Q: The target is a bacterial CoA-binding domain-containing protein: MAEKKGEILVSDRQIKKVLEQAKTIAVVGLSPKPERDSHDVSRYMQQNGYVIIPVRPAQKEILGEKAYKTLDLVPGPVDIVNVFRKSEDVIHHVDEAIAVGCKVFWMQLGIENREAAERLTDHGIDVIMNRCIKVDHASYFKKNILI

The starting binder is a nanobody, numbered sequentially along its chain: DVQLVESGGGLVQAGGSLRVSCAASGRTLSDYTVGWFRQAPGKEREFVAAIRWFEGSTYYADSVKGRFTISRDSAKNTVYLQMNSLKPEDTAVYYCAAGEDDYDDDVPDESEYDYWGQGTQVTVSS

A: Every structure and effect here is predicted, and nothing comes from binding measurements.

Q: Is mutating the binder's serine 30 to aspartate and aspartate 114 to glutamate an improvement?

A: No, it's a predicted step backward. Ser30 in CDR1 originally rests against the target's His92, and Asp114 in CDR3 against its Ala58. The mutant has no reliable placement, and the two effects can't be separated.

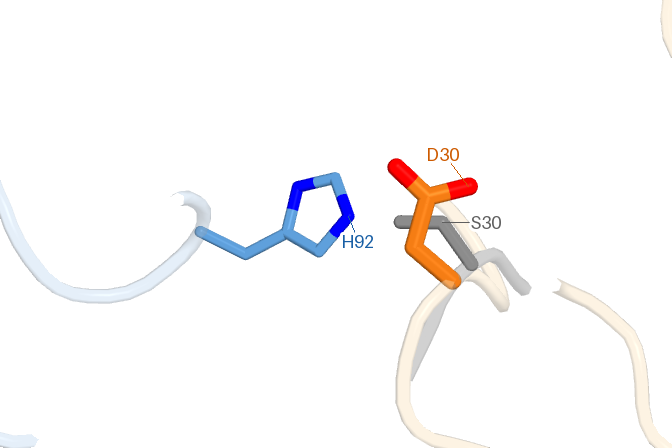
Serine 30 to aspartate by target His92, overlaid on the earlier pose, with the old side chain gray, the new orange and the target blue. Here and below, any dashes link polar atoms that lie close in one sampled model; a bond that most other predictions lack is treated as absent in the text.

Q: What would you anticipate from tyrosine 103 to aspartate with glutamate 112 to asparagine?

A: A decline in predicted binding. In CDR3, Tyr103 lies against the target's Asp37, Phe84, Arg85 and Ile111, while Glu112 forms salt bridges with its Lys33 and Arg36. Losing either the ring or the charge pairing could hurt.

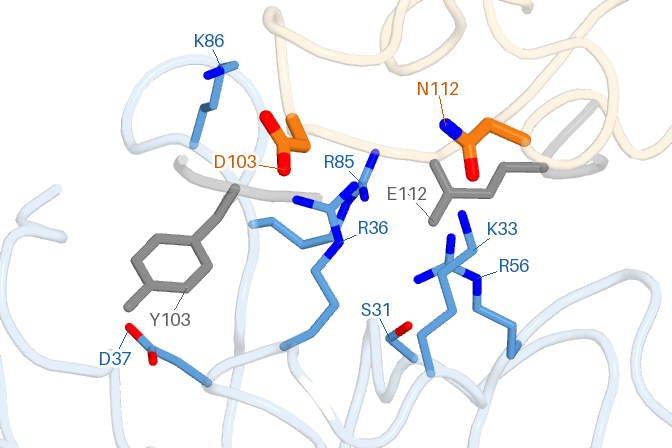
Tyrosine 103 to aspartate and glutamate 112 to asparagine, overlaid near target Lys33, Arg36, Asp37 and Arg85.

Q: Tyrosine 32 to leucine with arginine 52 to methionine: stronger or weaker?

A: Weaker, as modelled. The binder's Tyr32 only grazes target Pro57, but Arg52 in CDR2 makes a salt bridge with target Asp89. Neutral methionine can't replace that, though either mutation may contribute.

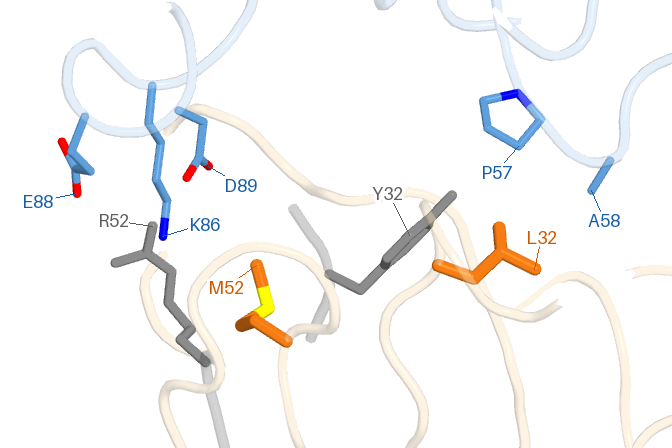
Tyrosine 32 to leucine and arginine 52 to methionine, with target Pro57, Lys86 and Asp89.

Q: Does serine 30 to aspartate improve things on its own?

A: No, predicted binding falls. The mutant can't be placed with confidence, but a negative charge by the target's His92 may sit too near its acidic Asp89.

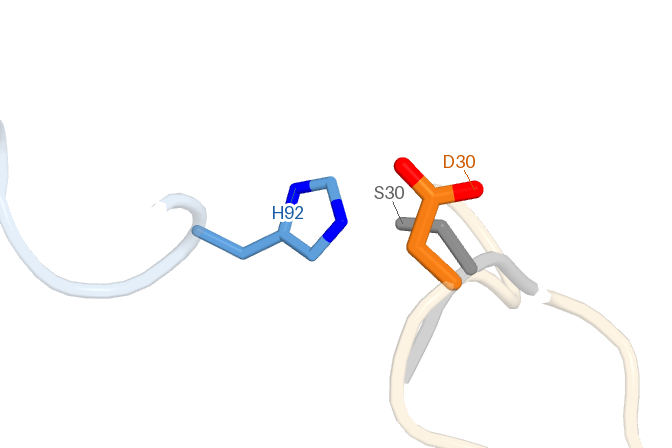
Serine 30 to aspartate, overlaid on the earlier pose beside target His92.

Q: What do you expect from aspartate 104 to tyrosine plus tyrosine 115 to phenylalanine?

A: A computed decline. In CDR3, Asp104 sits near the like-charged target Asp37, and Tyr115 just brushes target Pro57. Removing a repulsion might seem helpful, so these contacts don't explain the loss.

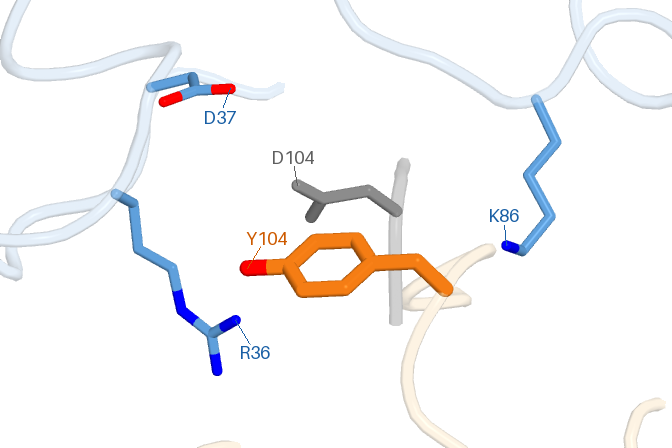
Aspartate 104 to tyrosine, overlaid near target Arg36, Asp37 and Lys86.

Q: Is binding stronger or weaker with just tyrosine 103 to phenylalanine?

A: Weaker, by prediction, with no dependable pose. The ring stays, but the hydroxyl goes, which suggests that tyrosine's hydrogen bond to target Asp37 matters in the starting design.

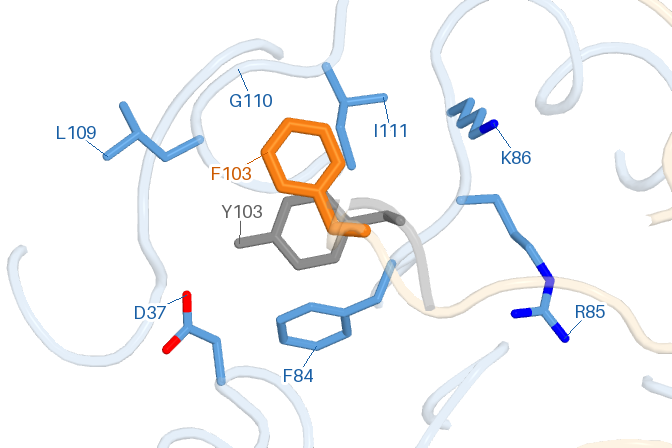
Tyrosine 103 to phenylalanine among target Asp37, Phe84, Arg85 and Ile111.

Q: Is serine 30 to tryptophan with aspartate 104 to glutamate an improvement?

A: Yes, a predicted improvement, and this design becomes the template for further mutations. Trp30 keeps the contact with target His92. Glu104 remains near target Asp37's charge, but now packs against that residue and hydrogen-bonds to its backbone, plausibly thanks to its longer reach. The binder's Asp31 also gains a hydrogen bond to His92, while its Asp109 loses a salt bridge to target Lys33. Neither mutation can take sole credit.

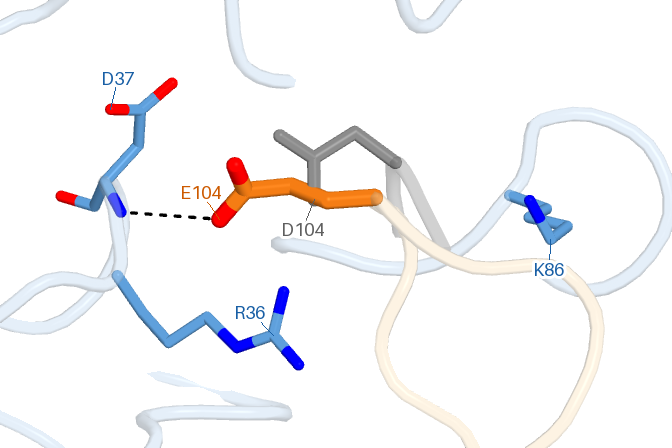
Aspartate 104 to glutamate, with target Arg36, Asp37 and Lys86.

Q: What would you anticipate from glutamate 55 to tyrosine on that template?

A: Better predicted binding, so the mutation stays. Glu55 in CDR2 presses against the target's Glu88, acid against acid. With tyrosine the pose shifts: the new residue hydrogen-bonds to the target's Arg85 and His93 and lies against its Arg85, Asp89 and His92. Trading repulsion for a polar aromatic ring likely explains the gain. In the shift, the binder's Trp30 moves from target His92 to Pro57, and its Asp31 pairs with target Arg56.

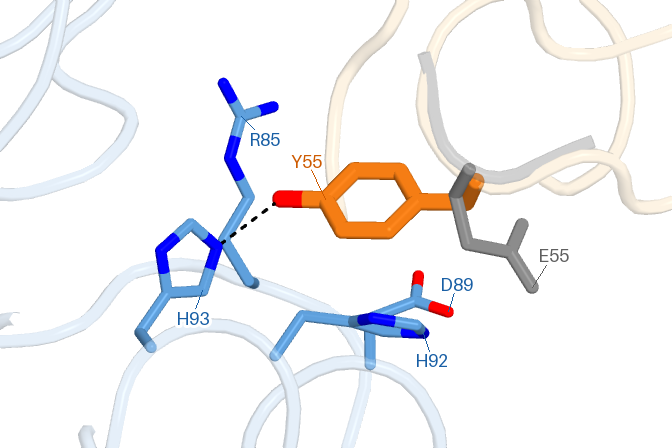
Glutamate 55 to tyrosine near target Arg85, Asp89, His92 and His93, with the old binder overlaid on the new pose.

Q: Phenylalanine 54 to serine: stronger or weaker?

A: Far weaker, in the prediction. Phe54 only skims the target's His92 and His93, and serine makes no lasting contact. However, neighbouring Tyr55 loses its hydrogen bonds to target Arg85 and His93, so the phenyl ring may hold CDR2 in position.

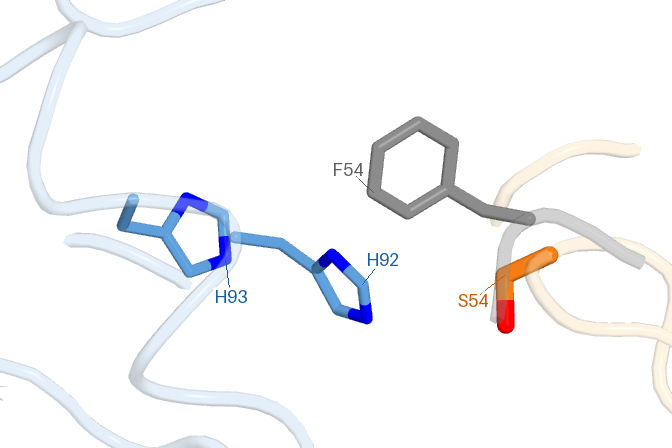
Phenylalanine 54 to serine, with target His92 and His93.

Q: Does tyrosine 103 to aspartate alone improve on the template?

A: No, it's a large predicted step backward. Aspartate still touches the target's Phe84 and Arg85, but loses Ile111 and the backbone hydrogen bond to Lys86. New salt bridges elsewhere don't compensate, suggesting that this partly hydrophobic patch needs a large ring.

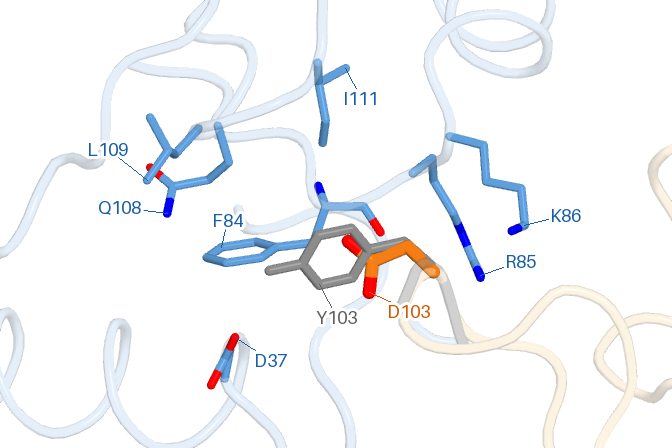
Tyrosine 103 to aspartate among target Phe84, Arg85, Lys86 and Ile111.

Q: What should follow from aspartate 101 to leucine with tyrosine 103 to glycine?

A: A steep decline in modelled binding, with no reliable pose. The template's Asp101 has a backbone hydrogen bond to target Arg56, which leucine could in principle keep. Glycine removes the ring at 103 and may loosen CDR3, though the two effects aren't separated.

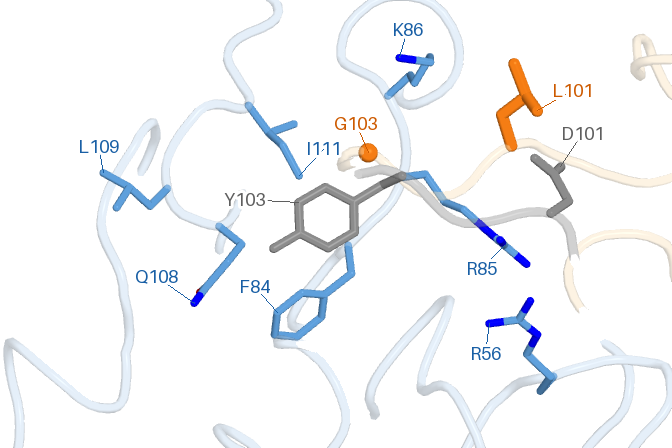
Aspartate 101 to leucine and tyrosine 103 to glycine, with target Arg56, Phe84 and Ile111.

Q: Stronger or weaker for aspartate 31 to glutamine with phenylalanine 54 to threonine?

A: Much weaker, as computed. Asp31 in CDR1 forms salt bridges with the target's Arg56 and Arg85, which neutral glutamine cannot do. Threonine removes the ring that seems to support the binder's Tyr55. Either loss might be enough.

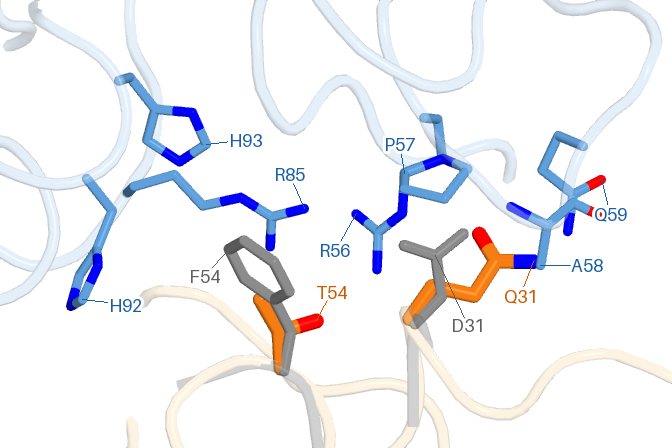
Aspartate 31 to glutamine and phenylalanine 54 to threonine, overlaid near target Arg56, Arg85, His92 and His93.

Q: Is aspartate 101 to glutamate an improvement?

A: No, predicted binding drops. The backbone hydrogen bond to target Arg56 survives, but the longer acid approaches target Asp89. The binder's Glu100 and Asp105 lose salt bridges to target Arg56 and Arg36 respectively, so repulsion may be disturbing the loop.

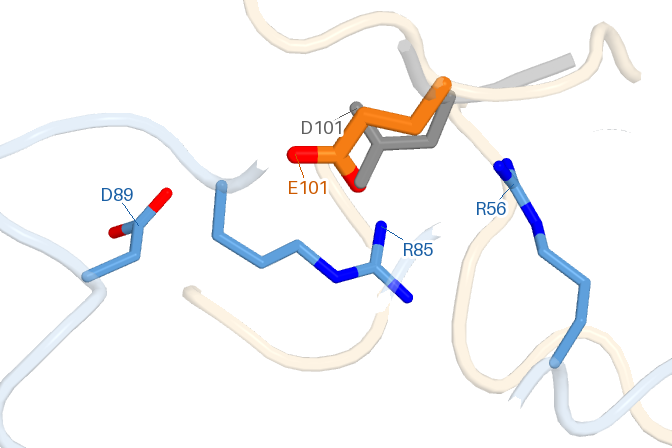
Aspartate 101 to glutamate, with target Arg56, Arg85 and Asp89.

Q: What do you anticipate from arginine 52 to lysine with tyrosine 59 to phenylalanine?

A: A large predicted decline, and a different pose. Arg52 lies along the target's Lys86 and pairs with its Asp89, whereas lysine finds no stable partner. Position 59, also in CDR2, goes from brushing Lys86 to resting on it. Arginine's reach and broad charged tip may matter, but that mutation isn't isolated.

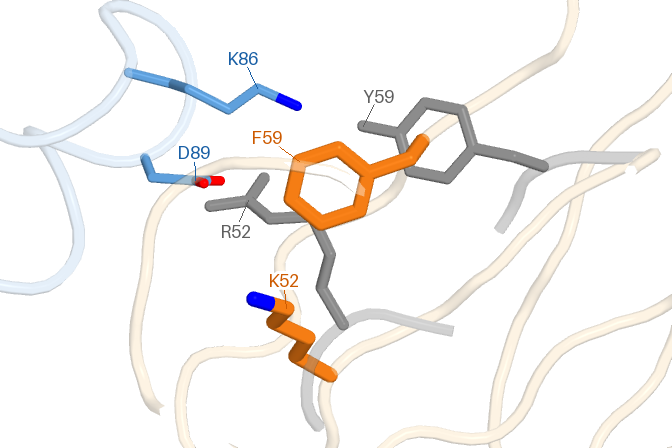
Arginine 52 to lysine and tyrosine 59 to phenylalanine, with target Lys86 and Asp89.

Q: Tyrosine 55 to aspartate: stronger or weaker?

A: Far weaker, by prediction, and the placement becomes uncertain. Aspartate probably can't span the target's Arg85 and His93 as tyrosine does, and it would put an acid beside target Asp89. That fits glutamate also faring worse here.

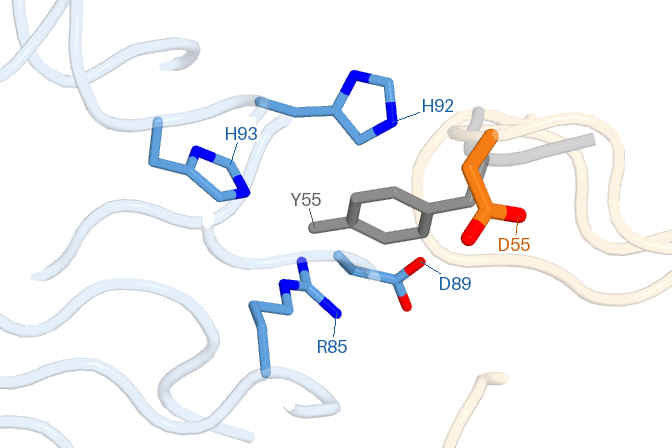
Tyrosine 55 to aspartate, overlaid near target Arg85, Asp89, His92 and His93.

Q: Does glutamate 100 to glutamine with tyrosine 103 to phenylalanine improve binding?

A: No, it's a major predicted setback. Glu100 in CDR3 hydrogen-bonds to the target's Ser31 and pairs with its Arg36 and Arg56. Glutamine lacks the charge for those pairs, but phenylalanine at 103 is already unfavorable in the starting design, so both may contribute.

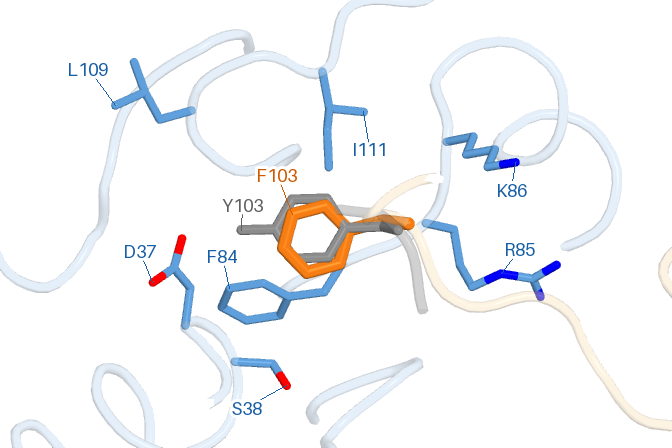
Tyrosine 103 to phenylalanine, with target Asp37, Phe84, Lys86 and Ile111.

Q: What would you expect from arginine 27 to histidine with glutamate 112 to lysine?

A: An improvement in predicted binding, and both join the template. Arg27 in CDR1 hardly reaches the target's Ala58 and Gln59, Glu112 pairs with its Arg36, and neither replacement keeps a steady contact. Elsewhere, the binder's Asp102 gains a salt bridge to target Arg56, and its Tyr55 and Tyr103 settle against target His93 and Lys86, though its Asp106 loses a salt bridge to Lys86. The benefit seems indirect and can't be assigned to either mutation.

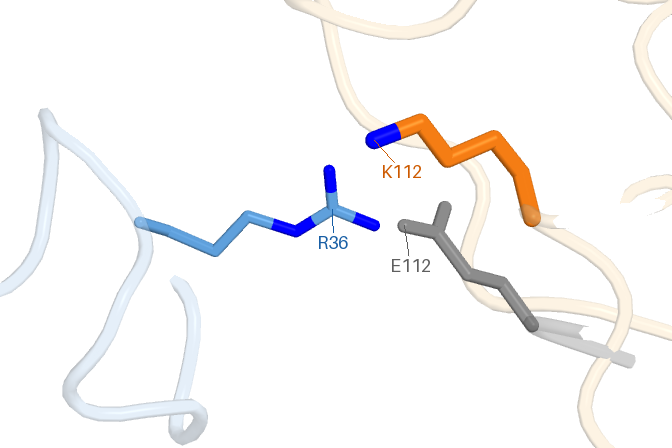
Glutamate 112 to lysine, with target Arg36.

Q: Stronger or weaker for aspartate 31 to tryptophan with aspartate 102 to asparagine?

A: Much weaker, as modelled. Trp31 touches more of the target, including Val28, Gly29 and Val55, but gives up the salt bridges to its Arg56 and Arg85. Asn102 hydrogen-bonds to Arg56 where aspartate pairs with both target Arg36 and Arg56. Extra packing apparently can't replace charge among these arginines.

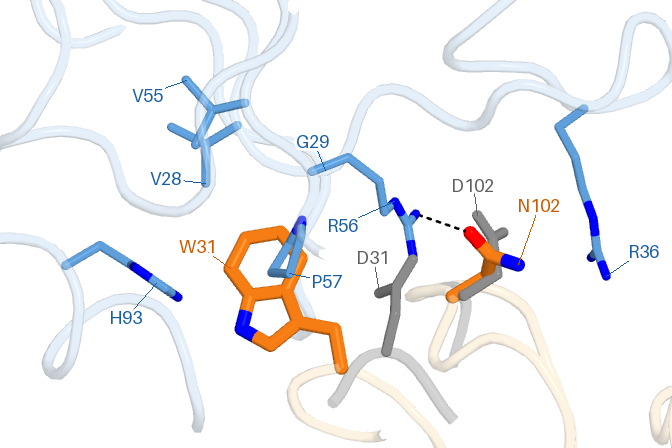
Aspartate 31 to tryptophan and aspartate 102 to asparagine, with target Val28, Arg36, Val55 and Arg56.

Q: Which design comes out best overall?

A: The one combining arginine 27 to histidine, serine 30 to tryptophan, glutamate 55 to tyrosine, aspartate 104 to glutamate and glutamate 112 to lysine. It has a confidently modelled interface and is predicted to bind far better than the start: DVQLVESGGGLVQAGGSLRVSCAASGHTLWDYTVGWFRQAPGKEREFVAAIRWFYGSTYYADSVKGRFTISRDSAKNTVYLQMNSLKPEDTAVYYCAAGEDDYEDDVPDESKYDYWGQGTQVTVSS

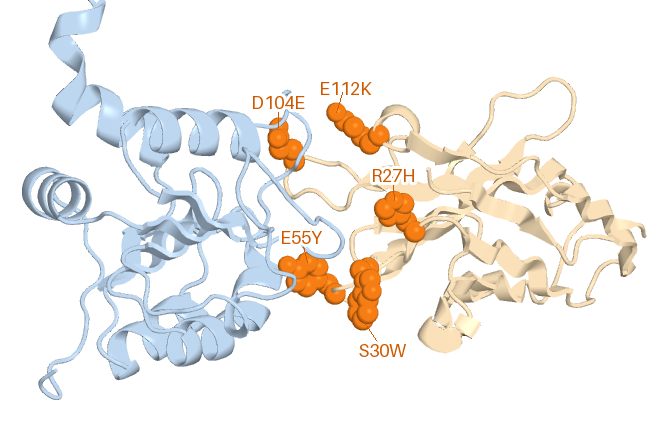
The final complex, with the target pale blue, the binder pale orange and side chains that differ from the start as orange spheres.

Q: What does this target want from a binder?

A: The predictions favor acids at binder positions 31, 100, 102 and 105, facing the target's Arg36, Arg56 and Arg85, and arginine at 52 to meet its Asp89. They also favor two tyrosines: Tyr103 against the target's Phe84 and Ile111, and Tyr55 between its Arg85 and His93, apparently supported by the binder's Phe54. Glu104 reaches the backbone of target Asp37, though its benefit appears only alongside Trp30.

They disfavor acids at binder positions 30, 55 and 103, a longer acid at 101, and small residues at 54. Designs that neutralize the acids at 31, 100 or 102 also fare badly, although each carries a second mutation.